The target, a head decoration protein from Hyphomicrobiales: MTVLTEKLGPGSCIIQEGDHFYSRDVVVVAAGVGVTYPANTVLGKITASGKYAIYNPANNDGSQTVAAILIYPVTGEDEATVLRRHCQVKAPILNWFSGATDNQKTAGITALAALGIIAR

The starting binder, a 114-residue nanobody: QVQLQESGGGLVQAGGSLRLSCAASGSISSFFSAGWYRQAPGKQREFVAISMGGFTAYAGSVKGRFTISRDNAKNTVYLQMNSLEPEDTAVYYCNVYVRGEDYWGQGTQVTVSA

Computed backbone of the complex, before any changes:
Amino acid sequence: MTVLTEKLGPGSCIIQEGDHFYSRDVVVVAAGVGVTYPANTVLGKITASGKYAIYNPANNDGSQTVAAILIYPVTGEDEATVLRRHCQVKAPILNWFSGATDNQKTAGITALAALGIIAR
Amino acid sequence: QVQLQESGGGLVQAGGSLRLSCAASGSISSFFSAGWYRQAPGKQREFVAISMGGFTAYAGSVKGRFTISRDNAKNTVYLQMNSLEPEDTAVYYCNVYVRGEDYWGQGTQVTVSA
Repeated sequence: MTVLTEKLGPGSCIIQEGDHFYSRDVVVVAAGVGVTYPANTVLGKITASGKYAIYNPANNDGSQTVAAILIYPVTGEDEATVLRRHCQVKAPILNWFSGATDNQKTAGITALAALGIIAR
Repeated sequence: QVQLQESGGGLVQAGGSLRLSCAASGSISSFFSAGWYRQAPGKQREFVAISMGGFTAYAGSVKGRFTISRDNAKNTVYLQMNSLEPEDTAVYYCNVYVRGEDYWGQGTQVTVSA
């Protein structure tokens, strides 16, 4: 018997955003073949391709800088709606890169403020 | 539409204080968010502080020294800058986000001498 649990839904981290979804954009998210990014994944932007991938400060392709938060899960590569600007989100339920330390999460939260995204 | 005018910049010695003001034109009863950014010569514009829904966030380099506030009745945003350092020298820009648009002021120069 498989235990069924309710996963966090799309936009579950959103506390407040501007009228008419002005905080959002549609971008290409590249999670990788067979890889799924869950909702609330913190993303960076790859400079060369313009595609979004999981934020990791150890990267050197542009995705070492926070750029967005994923609203809906993405598997593989797909167009996806993201939070790009001027909103408040629930920090505890953001999904970070594998192995992120508390200090790295705090630094990422601080960096999100530059997009007008307050994570608290 | 919305015009922003910064004031309060100037020359100050290290350790000193300044208060920047940003007055919005027109009758805007509230901003969705308001913030301060700065740009030093030869560098990209960087985030300083933001106020949204009663919550604030600061760049790590200014946290504990700078305080953003706003007076919605006057449509004015403030940045209190204490314990200024030479590295704080920059043009400071006010930003507001209203009805889905970002608005920027023309900037005010802050110079902190050693």

The site on the target comprised strand residues C87, Q88, I118 and R120, helix residues T110, A113 and A114, and loop residues Q16, E17, G18, Y22, R85, H86 and G116. Numbering is sequential along each chain and follows no antibody scheme. All structures and binding outcomes described here were computed, and none was measured.

In the starting nanobody's CDR1, F32 lay against target Q16, E17, G18 and H86, and S33 hydrogen-bonded to that histidine. In CDR2, I50 met target G116 and I118, M52 lay along target H86 to Q88, and F55 rested on target R120. In CDR3, Y97 and D102 also contacted target H86, while framework residues Y37 and F47 met the target helix.

## Variant 1

The M52V/F55D/Y97F variant was compared with the starting design, and its predicted binding was judged better. It became the running best.

The shorter, branched V52 kept methionine's backbone hydrogen bond to target Q88 and its contact with C87, but traded packing on H86 and Q88 for G116 and I118. Where F55 had only leaned on target R120, D55 formed a salt bridge with it, hydrogen-bonded to Q88 and touched I118. F97, lacking tyrosine's hydroxyl, lost a hydrogen bond to the target Y22 backbone and sat against Y22, R85 and H86. Pairing a carboxylate with arginine plausibly helped, although the three replacements share the credit.

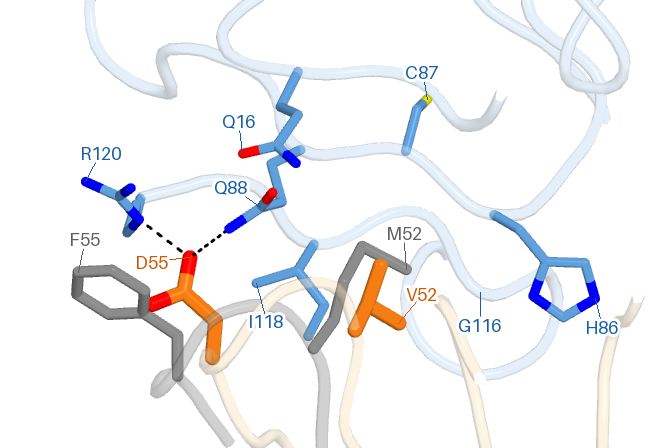
M52V and F55D near target C87, Q88, I118 and R120, with old side chains gray, new ones orange and target residues blue. Throughout, dashed lines are the polar contacts of just the one model drawn; a bond that most other predictions lack is treated as absent in the text.

## Variant 2

Engineered into the running best, V52I/Y58W/G100S was predicted to loosen binding greatly. V52 had fitted against target C87, G116 and I118, while Y58 only grazed target T110 and G100 target Y22. Every replacement added bulk, so crowding is possible, but the variant could not be placed reliably enough to tell.

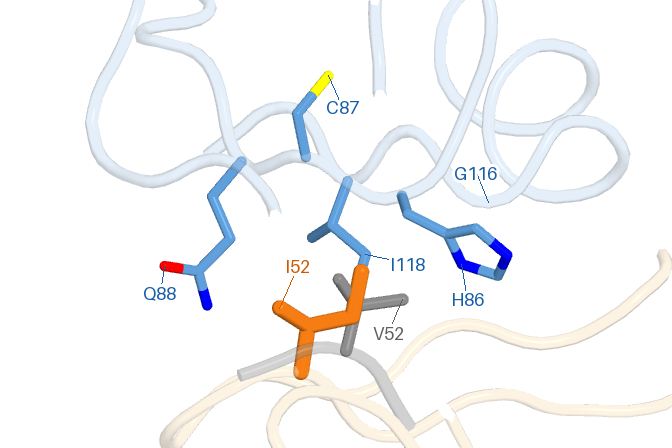
V52I beside target C87, Q88, G116 and I118.

## Variant 3

For S33T/F97H/R99V, the modelled interface bound far worse. S33 and F97 had both contacted target H86, whereas R99 merely brushed target Y22. An added methyl group and a smaller, more polar ring may have disturbed the fit around H86, though no dependable pose emerged.

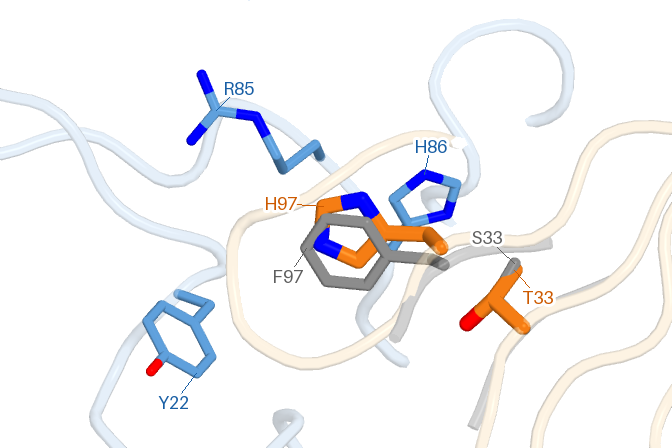
F97H and S33T, laid onto the earlier pose, near target Y22, R85 and H86.

## Variant 4

I50T/T56E/N95D, when placed in the running best, shifted predicted binding very unfavorably. I50 had rested on target I118, with T56 at that residue's fringe and N95 just reaching target H86. The replacements shrank a hydrophobic side chain and added two negative charges, but the uncertain model left the cause open.

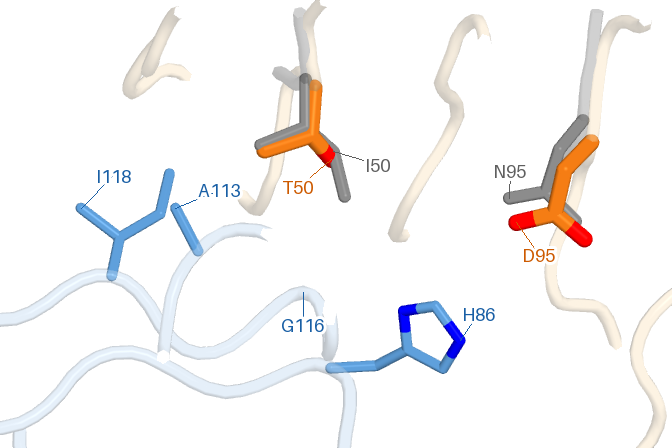
I50T and N95D near target H86, A113, G116 and I118.

## Variant 5

The I50P/V52R/F97L variant's predicted affinity decreased sharply, and its position on the target was unresolved. Proline can distort a strand, arginine put a long, charged chain where V52 had met the largely nonpolar target C87, G116 and I118, and leucine removed the ring beside target Y22. Any of these could have contributed.

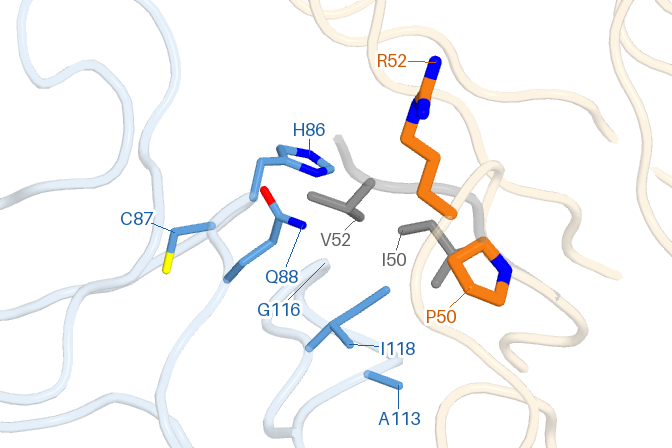
V52R and I50P, overlaid on the earlier pose, near target C87, G116 and I118.

## Variant 6

The I50L/D55L/A57Y variant was assessed against the running best, and its computed binding was judged far worse. All three original residues had touched target I118. Leucine could not reproduce the bonds from D55 to target R120 and Q88, and tyrosine needs much more room than alanine. Without a trustworthy pose, both explanations remained inferences.

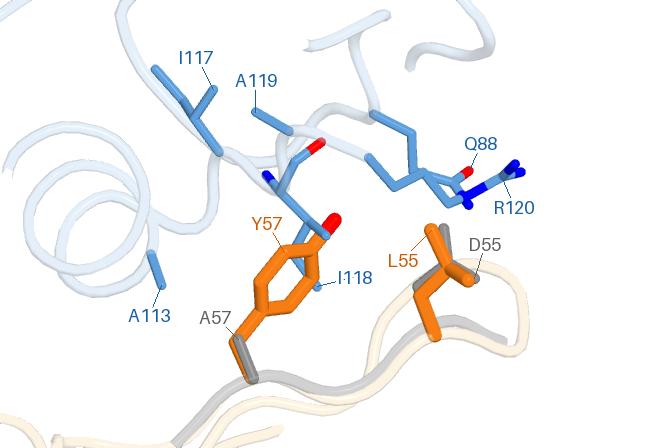
D55L and A57Y, laid onto the earlier pose, near target Q88, I118 and R120.

## Variant 7

Introduced into the running best, F32S/T56F/F97K weakened predicted binding greatly, leaving no clear docking arrangement. It removed the rings that had covered target Q16 to G18 and Y22, and lysine may have been repelled by target R85. Binder T56 had made only marginal contact.

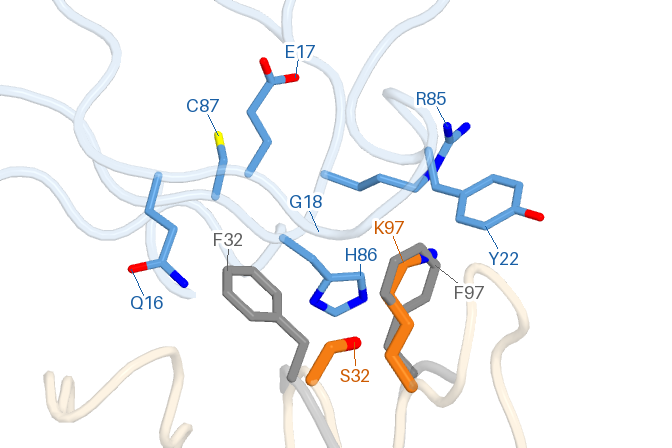
F97K and F32S, overlaid on the earlier pose, near target Q16, Y22, R85 and H86.

## Variant 8

For I50K/D55N/F97L, the interface was expected to bind far worse. Lysine brought a charge to a position that had met hydrophobic target I118, asparagine removed the charge paired with target R120, and leucine replaced the flat ring against target H86. The new contacts could not be determined.

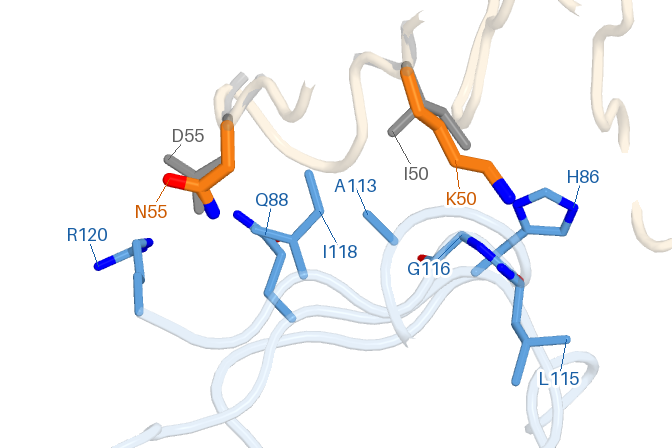
I50K and D55N, laid onto the earlier pose, near target Q88, I118 and R120.

## Variant 9

F32Y/T56L/E101R, when placed in the running best, shifted predicted binding favorably. These replacements were carried forward alongside M52V/F55D/Y97F.

Like phenylalanine, Y32 lay against target Q16, E17 and G18, but it exchanged contact with H86 for C87 and Q88. It also gained hydrogen bonds to the target Q16 backbone and to Q88, as suits a ring tipped with a hydroxyl. Neither L56 nor R101 touched the target consistently, and binder I50 and A57 lost their packing on target I118. Tyrosine is thus the likeliest source of the gain, although it was not tested alone.

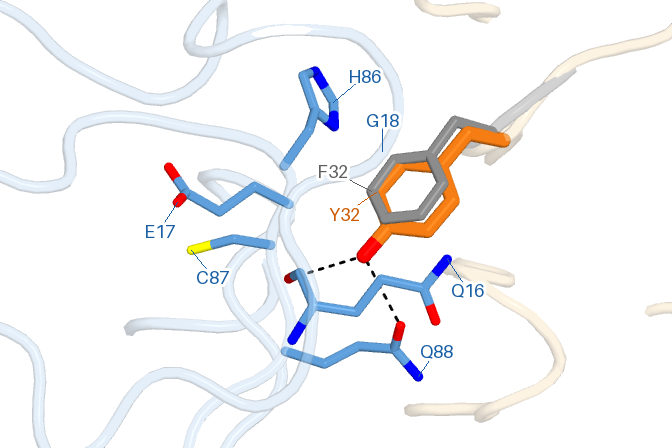
F32Y among target Q16, E17, G18, H86, C87 and Q88.

## Variant 10

The Y32F/D55F/F97Y variant's computed affinity fell steeply. Each replacement restored a starting residue. F32 lost the hydrogen bonds to target Q16 and Q88, and F55 lay against target Q88 and R120 without aspartate's hydrogen bond or salt bridge. Y97 regained its bond to the target Y22 backbone, which apparently did not compensate.

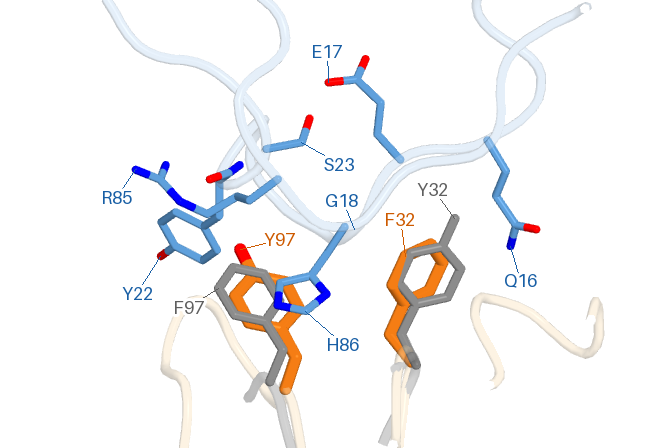
Y32F and F97Y near target Q16, G18, Y22, R85 and H86.

## Variant 11

The S33R/F97L/G100A variant was compared with the running best, and its predicted binding was judged far worse. The small S33 had hydrogen-bonded to target H86, where arginine may not have fitted. Leucine again removed the F97 ring, while G100 had hardly reached target Y22. No reliable structure was available to separate these effects.

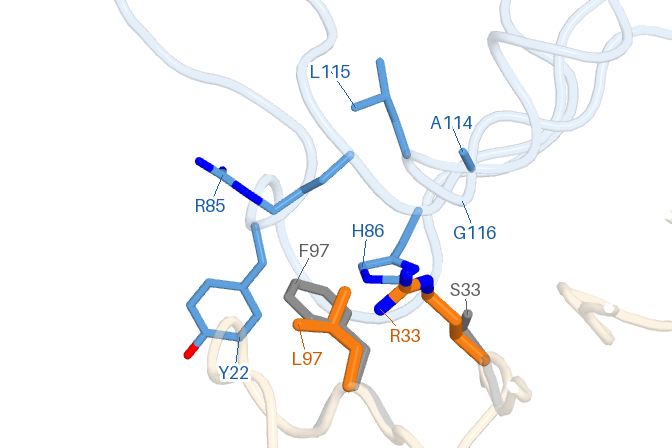
S33R and F97L, overlaid on the earlier pose, near target Y22, R85 and H86.

## Variant 12

Built into the running best, Y32P/S33D/Y58T was predicted to loosen binding severely, and it found no convincing placement. Proline could supply neither the aromatic surface nor the hydroxyl that Y32 had offered target Q16 and Q88. Aspartate changed a neutral partner of target H86 into a charged one. Binder Y58 had been peripheral.

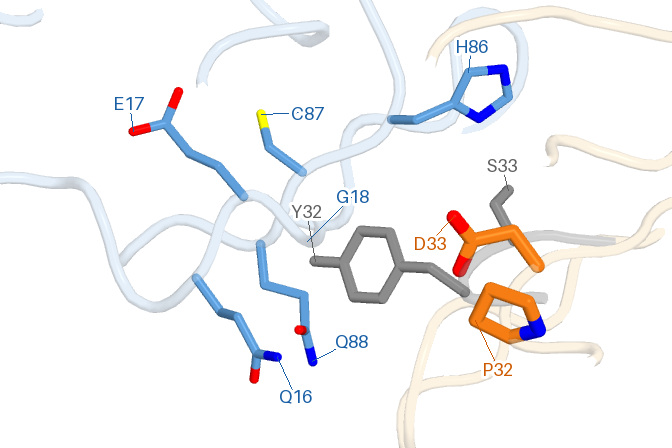
Y32P and S33D, laid onto the earlier pose, near target Q16, H86 and Q88.

## Variant 13

For Y32F/V52L/D55I, the modelled interface bound far worse. F32 and I55 kept some packing but lost their predecessors' polar bonds. L52 met target H86 and C87, leaving G116 and I118, and both it and binder G53 lost their backbone hydrogen bonds to target Q88. Binder Y37 and F47 also lost contacts with target A114. This suggests a broader shift, which new packing by I50 on target I118 and R99 on target Y22 did not offset.

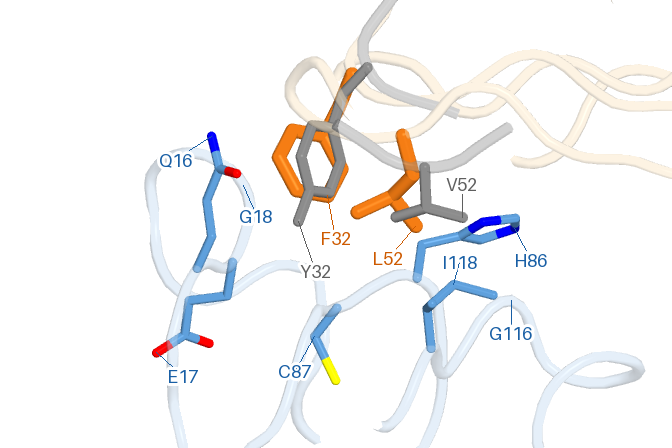
Y32F and V52L near target Q16, H86, C87, G116 and I118.

## Variant 14

G53S/D55N/F97Y, when placed in the running best, moved predicted binding strongly for the worse. S53 hydrogen-bonded to target Q16 in place of glycine's backbone bond to Q88. N55 still bonded to target Q88 but lost the R120 salt bridge and the I118 contact, and Y97 no longer touched target Y22. Even the unchanged Y32 lost hold of target Q88, illustrating how replacements can disturb contacts in another loop.

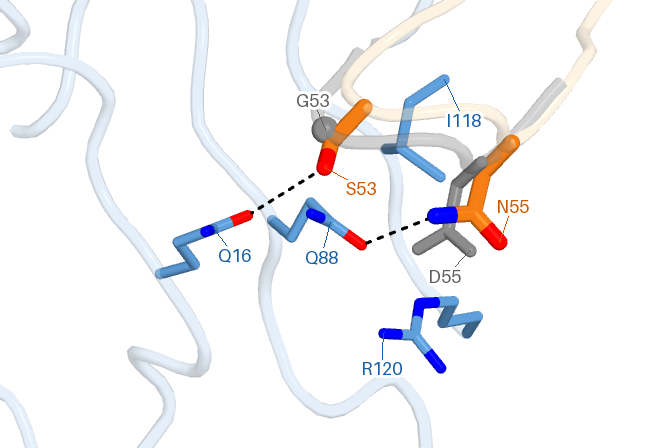
D55N and G53S near target Q16, Q88, I118 and R120.

## Variant 15

The D55T/F97K/G100A variant's expected affinity dropped greatly, and its binding geometry was uncertain. Threonine removed the negative charge facing target R120, and lysine added a positive one where F97 had met target R85. Poorer charge matching is a reasonable inference, though alanine may also have restricted the binder's CDR3 loop.

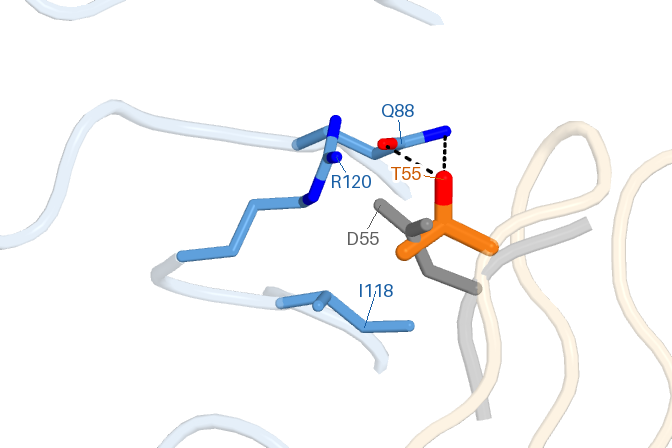
D55T beside target Q88, I118 and R120.

## Variant 16

The Y32F/V52I/D55N variant was weighed against the running best, and its computed binding was judged far worse. F32 lost tyrosine's hydrogen bonds. I52 kept its backbone bond to target Q88 but left G116 and I118. N55 only rested against target Q88, and binder G53 lost its bond there. Chemically conservative replacements had together removed much of the polar network.

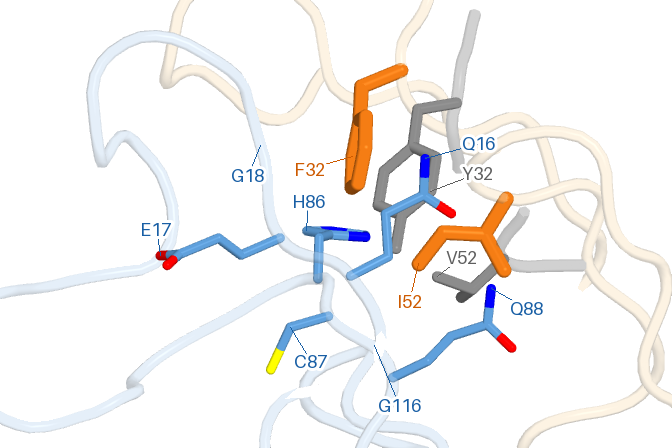
Y32F and V52I near target Q16, H86, C87, Q88 and G116.

## Variant 17

Engineered into the running best, Y32F/V52I/R101Q greatly weakened predicted binding, even with D55 retained. F32 again lacked the bonds to target Q16 and Q88. I52 kept target G116 and I118 but swapped packing on C87 for H86 and Q88, while binder I50 and A57 regained target I118. Position 101 made no lasting contact before or after, which points tentatively to the other two replacements.

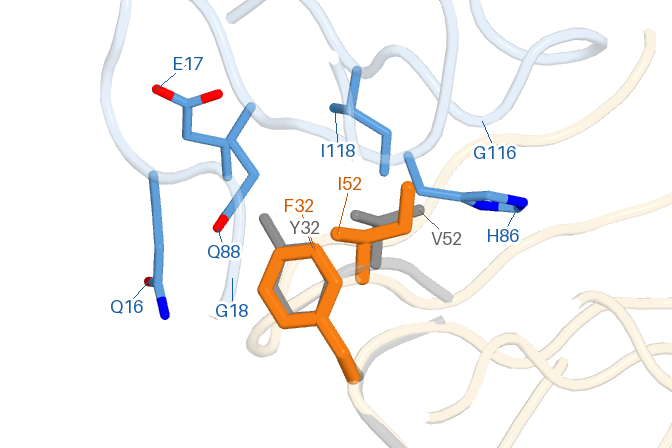
Y32F and V52I near target Q16, H86, Q88, G116 and I118.

## Variant 18

For Y32F/V52M/D55F, the interface was predicted to bind worse. F32 and F55 lost the polar bonds to target Q16, Q88 and R120, and M52 returned to target H86, C87 and Q88. At target A114, binder Y37 traded its hydrogen bond for packing and F47 lost contact. The contacts did not explain why this decline was milder than that of Y32F/V52L/D55I.

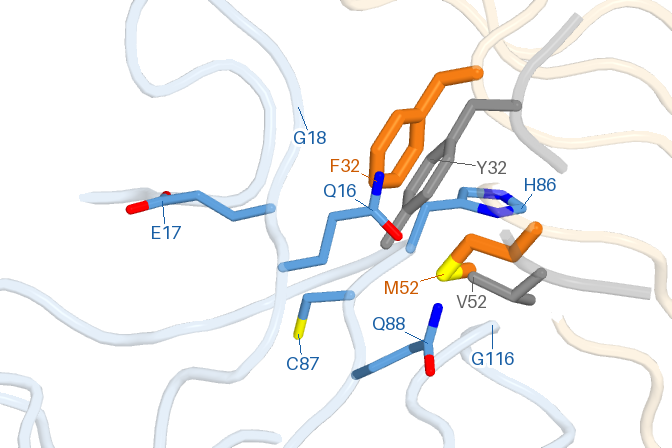
Y32F and V52M near target Q16, H86, C87 and Q88.

## The best design

Variant 9, carrying F32Y/M52V/F55D/T56L/Y97F/E101R, was the best overall. Its predicted binding was far better than that of the starting design, and its interface was modelled with moderate confidence.

Its sequence: QVQLQESGGGLVQAGGSLRLSCAASGSISSFYSAGWYRQAPGKQREFVAISVGGDLAYAGSVKGRFTISRDNAKNTVYLQMNSLEPEDTAVYYCNVFVRGRDYWGQGTQVTVSA

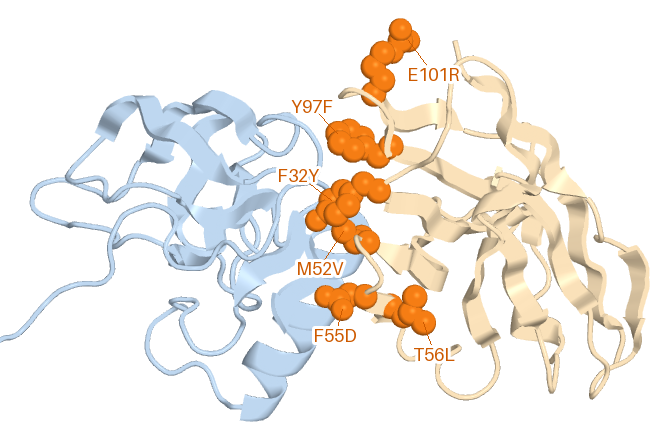
The final complex, with the target pale blue, the binder pale orange and side chains that differ from the start as orange spheres.

## What this target wants

The predictions favored a binder organized around target Q88 and H86. Target Q88 was held by a hydroxyl-bearing ring at binder position 32, the backbones of a compact V52 and of G53, and an aspartate at 55 that also paired with target R120. Target H86 was surrounded by a small, polar S33, an aromatic F97 and an acidic D102. Framework Y37 and F47 supported these contacts at the target helix, while binder L56 and R101 had no evident contact role.

The predictions disfavored variants that removed the hydroxyl at binder position 32 or the charge at 55, enlarged 33, 52 or 53, or replaced I50 or F97. Because replacements always came in threes, these preferences are inferred from combinations. On that evidence, the predictions favored keeping the polar bonds to target Q16, Q88 and R120, with small side chains at 52 and 53, over adding hydrophobic bulk.